Minibinder design against a Pseudomonadota MOSC domain-containing protein

This site on a MOSC domain-containing protein from Pseudomonadota poses a mixed chemical problem. Arginines and lysines lie among nonpolar side chains and exposed loop backbone, so a binder meets charge, greasy surface and hydrogen-bonding groups close together.

The target sequence is MTAVGLTDQTTGSAKKTLLAGRVLSLFTAEIAAHEMQQQASVRLIKGIGIEGDRYAKQEGRWSDRPKPEHQLTLIADEVLTDISQTLGINFSARECRRNIITEGIDLNLLIGKRISIGNTVIILATKLNHPCRYLERLIDKPVMEPLLGRSGLNCEILTGGIVFPGDEIKEAK

The starting design, a 77-residue minibinder, is MSKSSFSIELENKEGITVTVERDPDDPSPDYPPDVLVFYVELPNGLGFQLDLEDLLEYLKTEMGKADEFLEEFRKRQ

A model of the two together, with the target as the first chain:
Amino acid sequence: MTAVGLTDQTTGSAKKTLLAGRVLSLFTAEIAAHEMQQQASVRLIKGIGIEGDRYAKQEGRWSDRPKPEHQLTLIADEVLTDISQTLGINFSARECRRNIITEGIDLNLLIGKRISIGNTVIILATKLNHPCRYLERLIDKPVMEPLLGRSGLNCEILTGGIVFPGDEIKEAK
Amino acid sequence: MSKSSFSIELENKEGITVTVERDPDDPSPDYPPDVLVFYVELPNGLGFQLDLEDLLEYLKTEMGKADEFLEEFRKRQ
């Protein structure tokens, strides 16, 4: 079996069929359940998460059952926009409580794959995020059902670095 | 110091998986720390997360129905 689309393509043409997206906005919170704060940049640290975020690993305090995919969360702005339009509400990037909001890339196609962000960051799109009812109680909006199957990604950080809005995001080779 | 964690996975005949987890040192990014989370996954790969508050609300509803039955039974005594 050959990777027909990839093996039949040369140079830059093959790369155009794997469209690159970009980072739209970045959010963290120092304390769980507190309002997410938009950031001008975030520092991703392998094995830890985002510096200053509520779930970044504390030095010297480690789980007996670590889940590396708790390090970082992504969601596409297109999903937030669609839900807002469908429900006739404002379901914002701040309210969705994900770390990185993307534009122009289909995150579901990247499950199980490596993703590059900017020049240095590599993450593993470990699994689809499954929406939770806690979010509905927190923001008092019925967003769990419309998020089913498209609630973003839980990711592990493989190579750290600083991420900025506008950074290119794409499948890593 | 880390508190104890646990994870229990159950699957029914239809392939619905429920994983019950608590880990205060590595909590779900969707919940506050030290929450017992029920990850429900369907055979088609869709899923959602519930916490104990969601389950207690369901049980309160069902217990209310049981209480009504028991009260009617007592009246027949």
């Amino acid at each position: 079996m050959t990777a027909v689309g990839l093996t039949d393509q040369t140079t830059g043409s093959a790369k155009k069929t794997l469209l690159a997206g970009r980072v739209l906005s970045l959010f963290t919170a120092e304390i769980a359940a507190h309002e997410m704060q938009q950031q001008a940049s975030v520092r991703l640290i392998k094995g830890i998460g985002i510096e200053g975020d509520r779930y970044a690993k504390q030095e010297g305090r480690w789980s007996d059952r670590p889940k590396p995919e708790h390090q970082l969360t992504l969601i596409a702005d297109e999903v937030l926009t669609d839900i807002s339009q469908t429900l006739g509400i404002n379901f914002s990037a701040r309210e969705c409580r994900r770390n990185i909001i993307t534009e122009g890339i289909d995150l579901n196609l990247l499950i199980g794959k490596r993703i590059s962000i900017g020049n240095t960051v590599i993450i593993l799109a470990t699994k689809l995020n499954h929406p939770c009812r806690y979010l509905e109680r927190l923001i008092d909006k019925p967003v769990m059902e419309p998020l089913l199957g498209r609630s973003g990604l839980n990711c592990e950080i493989l190579t750290g670095g600083i991420v900025f809005p506008g950074d290119e995001i794409k499948e890593a080779k | 110091m880390s508190k104890s964690s646990f994870s229990i996975e159950l699957e029914n005949k239809e392939g619905i998986t429920v994983t019950v987890e608590r880990d205060p040192d590595d909590p779900s990014p969707d919940y506050p720390p030290d929450v017992l989370v029920f990850y429900v996954e369907l055979p088609n790969g869709l899923g959602f997360q519930l916490d104990l508050e969601d389950l207690l609300e369901y049980l309160k509803t069902e217990m209310g129905k049981a209480d009504e039955f028991l009260e009617e039974f007592r009246k027949r005594q």

The binder begins with an acidic, proline-rich loop against the target, its fourth strand paired with target backbone, and acidic residues of its first helix facing target Arg137. All structures and outcomes are computed rather than measured, with each effect inferred by comparing predicted interfaces. Each round mutates the working design, meaning the best so far.

Consider Ser2Asn with Pro32Val in round one. Both are binder loop positions: Ser2 grazes target Trp62, and Pro32 rests against target Tyr134. Predicted affinity falls sharply, and no reliable bound arrangement emerges. Losing proline's rigidity may unsettle the loop, though the two mutations are not separated.

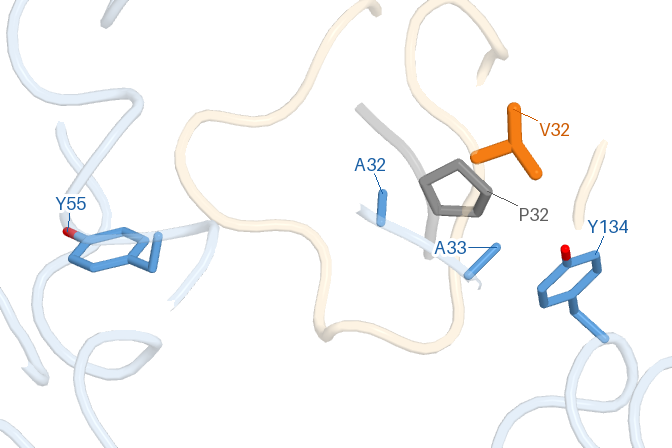
Pro32Val is shown near target Ala32, Ala33, Tyr55 and Tyr134, with the old side chain gray, the new one orange and target residues blue. Here and below, any dashes link polar atoms that lie close in one sampled model; a bond that most other predictions lack is treated as absent in the text.

Round two makes Ser28Tyr at a loop serine that only brushes target Tyr55 and His70. Against the working design, the variant ranks lower for predicted binding. The tyrosine lies against target Lys67 and His70, while binder Asp26 loses its hydrogen bond and packing with that lysine. The ring may displace a useful neighbor.

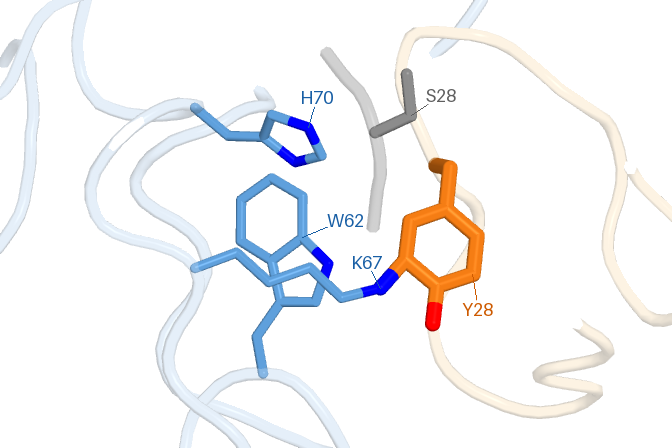
Ser28Tyr is shown with target Trp62, Lys67 and His70.

In round three, Asp30Ser shortens a loop residue that hydrogen-bonds to target Asn129 and touches Cys132. With it applied, binding is expected to go down. Serine keeps the Cys132 contact but loses the hydrogen bond, and it removes a negative charge that probably suits this basic surface.

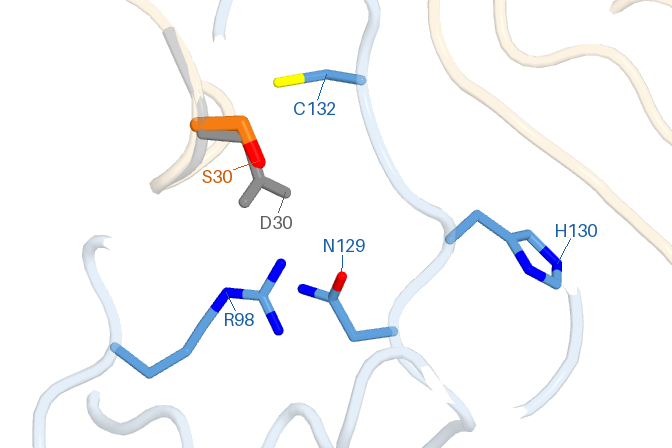
Asp30Ser is shown with target Arg98, Asn129, His130 and Cys132.

Round four tries Gln49Tyr in the fourth strand. The glutamine touches target His130 and Cys132, hydrogen-bonds to the His130 backbone, and pairs its main chain with Pro131 and Arg133. The mutation is predicted to make the binder more potent and is carried forward. Tyrosine loses the His130 hydrogen bond but keeps the packing and pairing. The binder shifts, bringing its Asp30 into salt bridges with target Arg54 and Arg97, and its Tyr39 against target His130. The gain may owe as much to this repositioning as to the ring itself.

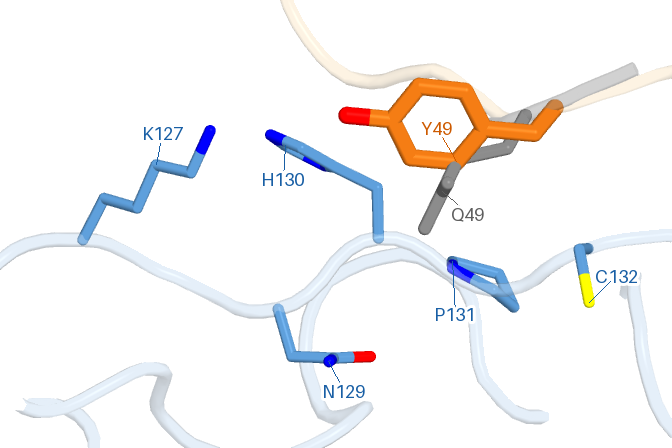
Gln49Tyr is shown with target Lys127, Asn129, His130, Pro131 and Cys132.

Round five combines Val35Thr, at a loop residue whose backbone hydrogen-bonds to target Arg61, with Tyr39Phe, at a third-strand residue touching target His130. Engineered into the working design, the pair tightens modelled binding, and both are kept. Thr35 has no lasting target contact, while Phe39 stays on His130. Binder Asp25 gains hydrogen bonds to target Ser63 and the Lys67 backbone. The hydroxyl at position 39 seems dispensable, but neither mutation can be credited alone.

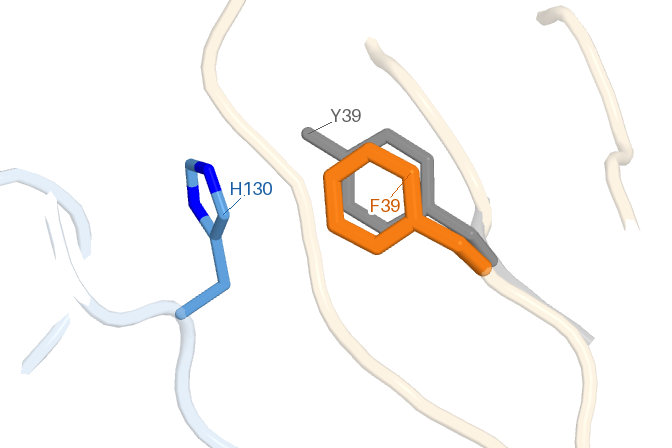
Tyr39Phe is shown with target His130.

Round six makes Asp67Glu in the second helix, at a residue with no persistent target contact. Compared with the working design, it produces looser predicted binding. Glutamate does not engage the target either, yet the binder shifts and its loop loses bonds to target Ser63 and Lys67. Local contacts do not explain this.

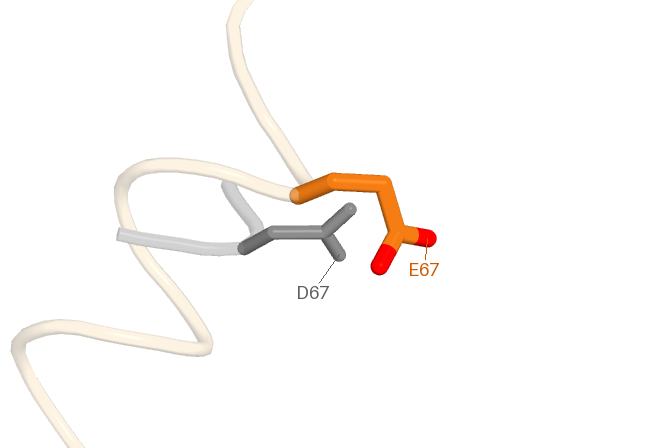
Asp67Glu is shown with no target residue near enough to draw.

For round seven, consider Phe48Ala, at a fourth-strand ring that sits against target Pro131, Met144 and Leu148. Predicted affinity is lowered. Alanine still reaches Pro131 and Met144 but not Leu148, suggesting that this nonpolar patch needs a larger side chain to cover it.

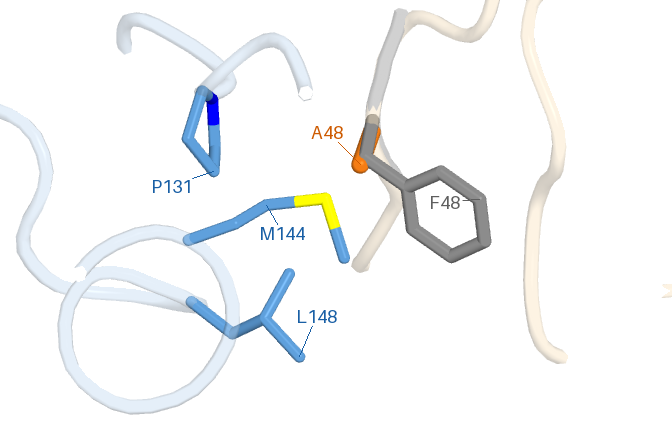
Phe48Ala is shown with target Pro131, Met144 and Leu148.

Round eight makes Leu46Phe on the same strand, where leucine touches target Gly149. The variant ranks below the working design for computed binding. Phenylalanine keeps Gly149 and also reaches target Leu128, so the contacts give no clear reason. A rigid ring may simply fit less comfortably.

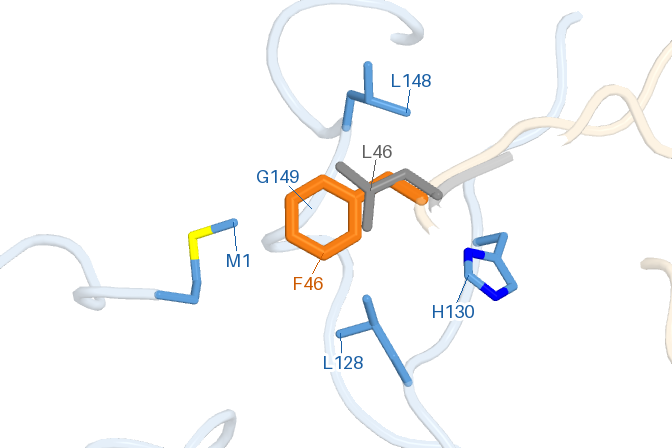
Leu46Phe is shown with target Leu128, His130, Leu148 and Gly149.

Round nine pairs Pro27Ala with Pro29Ile in the loop. Pro27 lies against target Trp62, Pro66 and His70, and Pro29 against target Cys132. If both are applied, binding is predicted to drop. Ala27 only skims His70, while Ile29 meets target Arg54, Tyr55, Gln58, Arg61 and Trp62. The binder shifts and loses bonds to target Ser63 and Lys67, so the prolines may hold a shape worth more than the new packing.

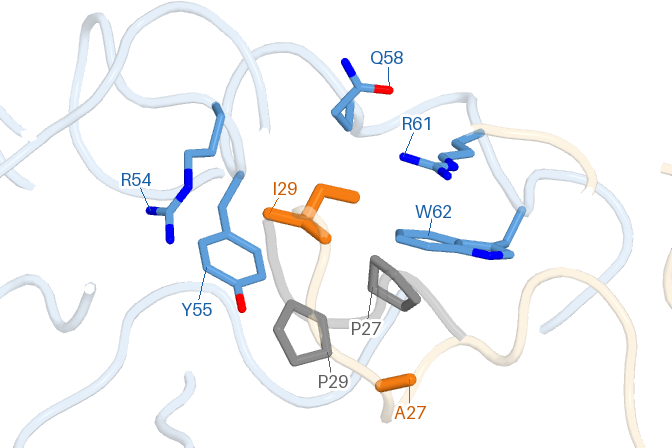
Pro29Ile and Pro27Ala are shown with target Arg54, Tyr55, Gln58, Arg61 and Trp62, the old binder overlaid on the new pose.

Round ten tries Asp30Asn with Phe48Asn. Asp30 forms salt bridges with target Arg54 and Arg97, and Phe48 covers target Pro131, Met144 and Leu148. The pair is predicted to leave the binder far less potent, and the complex cannot be placed with confidence. Removing a charge and a hydrophobic anchor together probably undermines two parts of the interface.

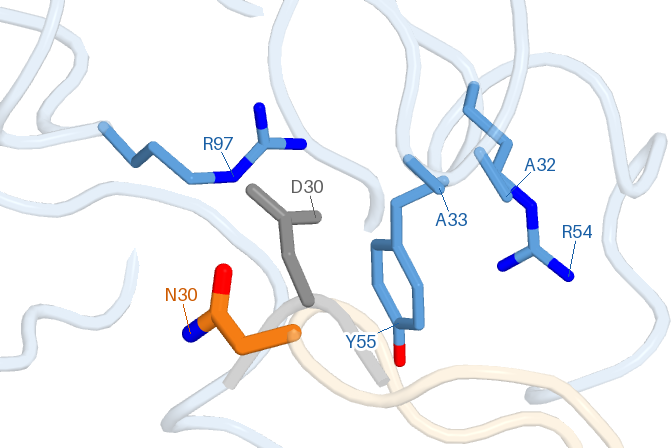
Asp30Asn is shown with target Ala32, Ala33, Arg54, Tyr55 and Arg97.

Round eleven restores two starting residues with Thr35Val and Tyr49Gln. Thr35 has no stable partner, while Tyr49 touches target His130 and Cys132 from the paired strand. Together they greatly loosen modelled binding. Val35 stays unengaged and Gln49 regains its hydrogen bond to the His130 backbone, but the binder shifts and its Asp25 lets go of target Ser63 and Lys67. This fits round four's preference for tyrosine, although position 35 may contribute.

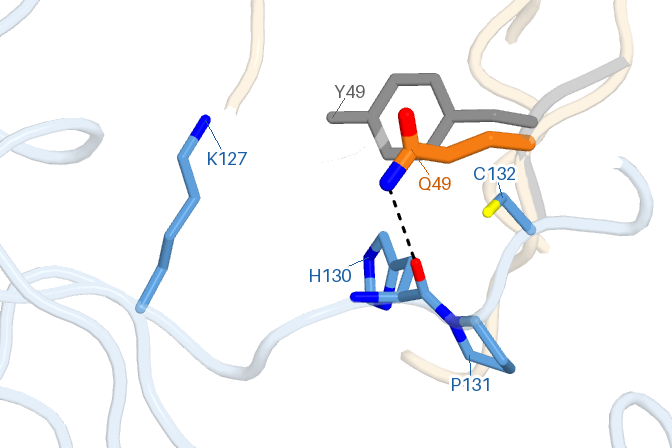
Tyr49Gln is shown with target Lys127, His130, Pro131 and Cys132.

Round twelve combines Pro27Ala, at the proline against target Trp62, Pro66 and His70, with Phe39Tyr, at the ring on target His130. The pair produces looser predicted binding. Tyr39 keeps His130, whereas Ala27 merely grazes Trp62. Lost proline packing is a plausible cause, as in round nine, but the restored hydroxyl could also matter.

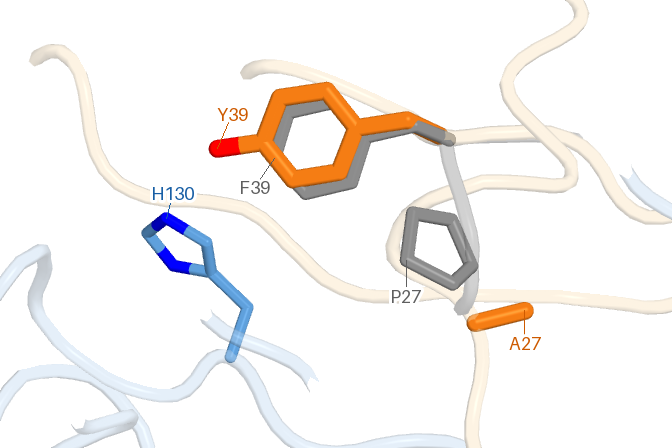
Pro27Ala and Phe39Tyr are shown with target His130, the old binder overlaid on the new pose.

For round thirteen, consider Asp25Asn. This loop aspartate hydrogen-bonds to target Ser63 and lies against Lys67, pairing with its backbone. Computed affinity is lowered. Asparagine makes just a hydrogen bond to Lys67, and binder Asp23 loses its salt bridge to that lysine. Since the two side chains are similar in size, charge or hydrogen-bonding pattern probably makes the difference.

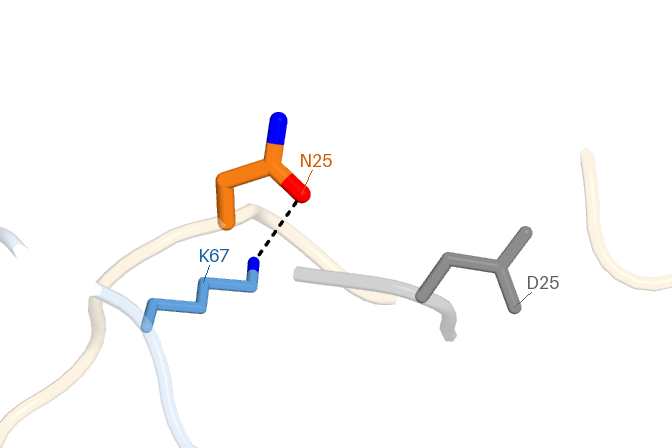
Asp25Asn is shown with target Lys67, the old binder overlaid on the new pose.

Round fourteen makes Asp23Glu, at the loop's salt bridge to target Lys67, and Leu46Ile, beside target Gly149. The variant ranks lower for predicted binding. Ile46 adds contact with target Leu148, but Glu23 finds no steady partner, and binder Asp25 loses its hydrogen bonds. The longer acid may misplace its charge, though its effect is not isolated.

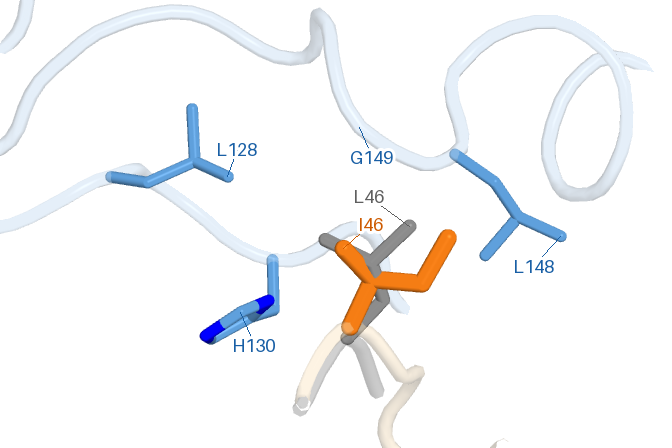
Leu46Ile is shown with target Leu128, His130, Leu148 and Gly149.

Round fifteen pairs Gly47Tyr with Asp54Gly. Gly47, in the fourth strand, lightly touches target His130, Pro131 and Leu148. Binder Asp54, in the first helix, rests on target Arg133 and forms a salt bridge with Arg137. With both applied, binding is expected to fall steeply. Tyr47 meets His130, but Gly54 scarcely reaches Arg137. The lost salt bridge, a more flexible helix or crowding by tyrosine could each contribute.

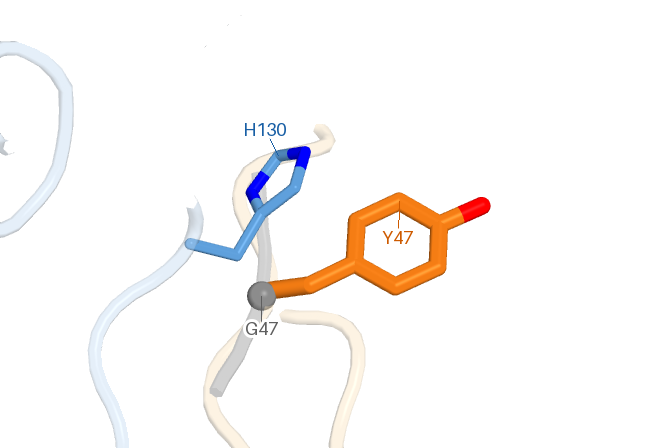
Gly47Tyr is shown with target His130.

Round sixteen tries Leu46Met and Phe48Gln, at the leucine on target Gly149 and the ring on target Pro131, Met144 and Leu148. They are predicted to make the binder much less potent. Met46 adds Leu148, while Gln48 hydrogen-bonds to target Arg133 and retains only Met144 from the patch. As round ten also suggests, a polar amide seems a poor substitute for the ring.

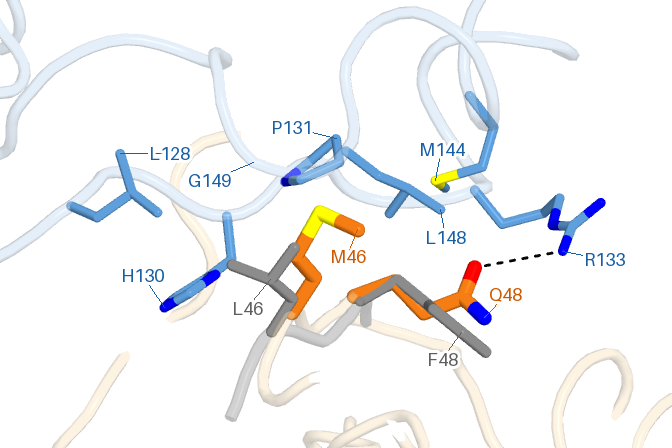
Phe48Gln and Leu46Met are shown with target Pro131, Arg133, Met144, Leu148 and Gly149.

Round seventeen makes Tyr58Trp at a first-helix residue with no regular target contact. Built into the working design, it roughly preserves predicted binding and is not kept. Tryptophan just brushes target Arg133, so the position is probably peripheral.

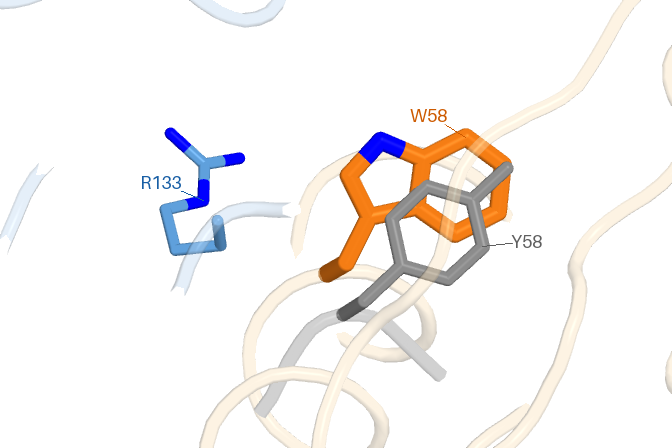
Tyr58Trp is shown with target Arg133.

Round eighteen combines Pro29Val, at the proline touching target Cys132, with Phe39Asn, at the ring on target His130. The pair produces far looser modelled binding. Val29 only grazes target Tyr55, Asn39 hardly reaches His130, and the shifted binder loses bonds to target Ser63 and Lys67. Both loop shape and aromatic packing may suffer.

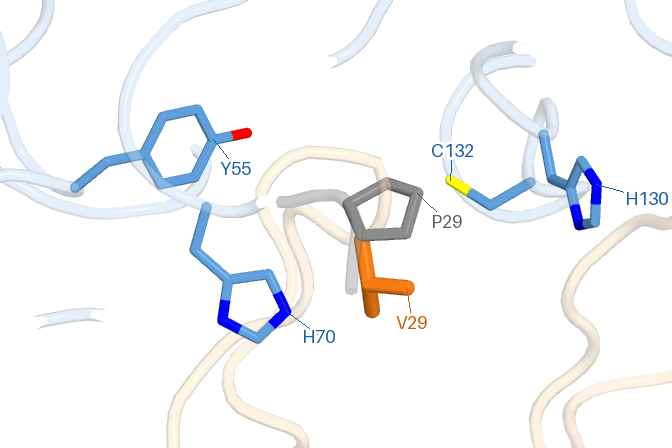
Pro29Val is shown with target Tyr55, His70, His130 and Cys132.

The best design overall comes from round five and carries Val35Thr, Tyr39Phe and Gln49Tyr. It is predicted to bind far better than the start, with a confidently modelled interface.

Its sequence is MSKSSFSIELENKEGITVTVERDPDDPSPDYPPDTLVFFVELPNGLGFYLDLEDLLEYLKTEMGKADEFLEEFRKRQ

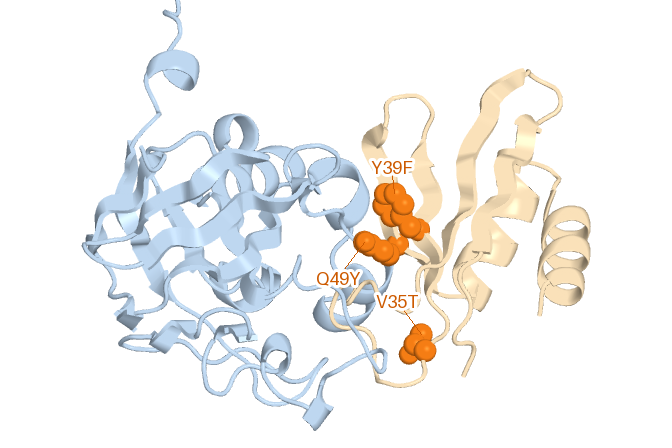
The final complex is shown with the target pale blue, the binder pale orange and side chains that differ from the start as orange spheres.

The predictions favor a binder strand paired with the backbone of target Pro131 and Arg133, with aromatic rings around it. Binder Tyr49 lies on target His130 and Cys132, binder Phe48 covers target Pro131, Met144 and Leu148, and binder Phe39 meets target His130. Single mutations support the choices at 48 and 49, while the evidence at 39 comes only from pairs. At binder position 46, leucine is preferred to phenylalanine.

They also favor short acidic side chains facing the target's positive charges: binder Asp23 and Asp25 at target Lys67 and nearby Ser63, binder Asp30 at target Arg54 and Arg97, and binder Asp54 and the untested Asp51 at target Arg137. Binder prolines 27, 29 and 32 appear worth keeping, although none is replaced alone. The predictions argue against neutralizing these acids, placing small or polar residues at binder position 48, and adding bulk at 28 or 46 merely to touch more of the target.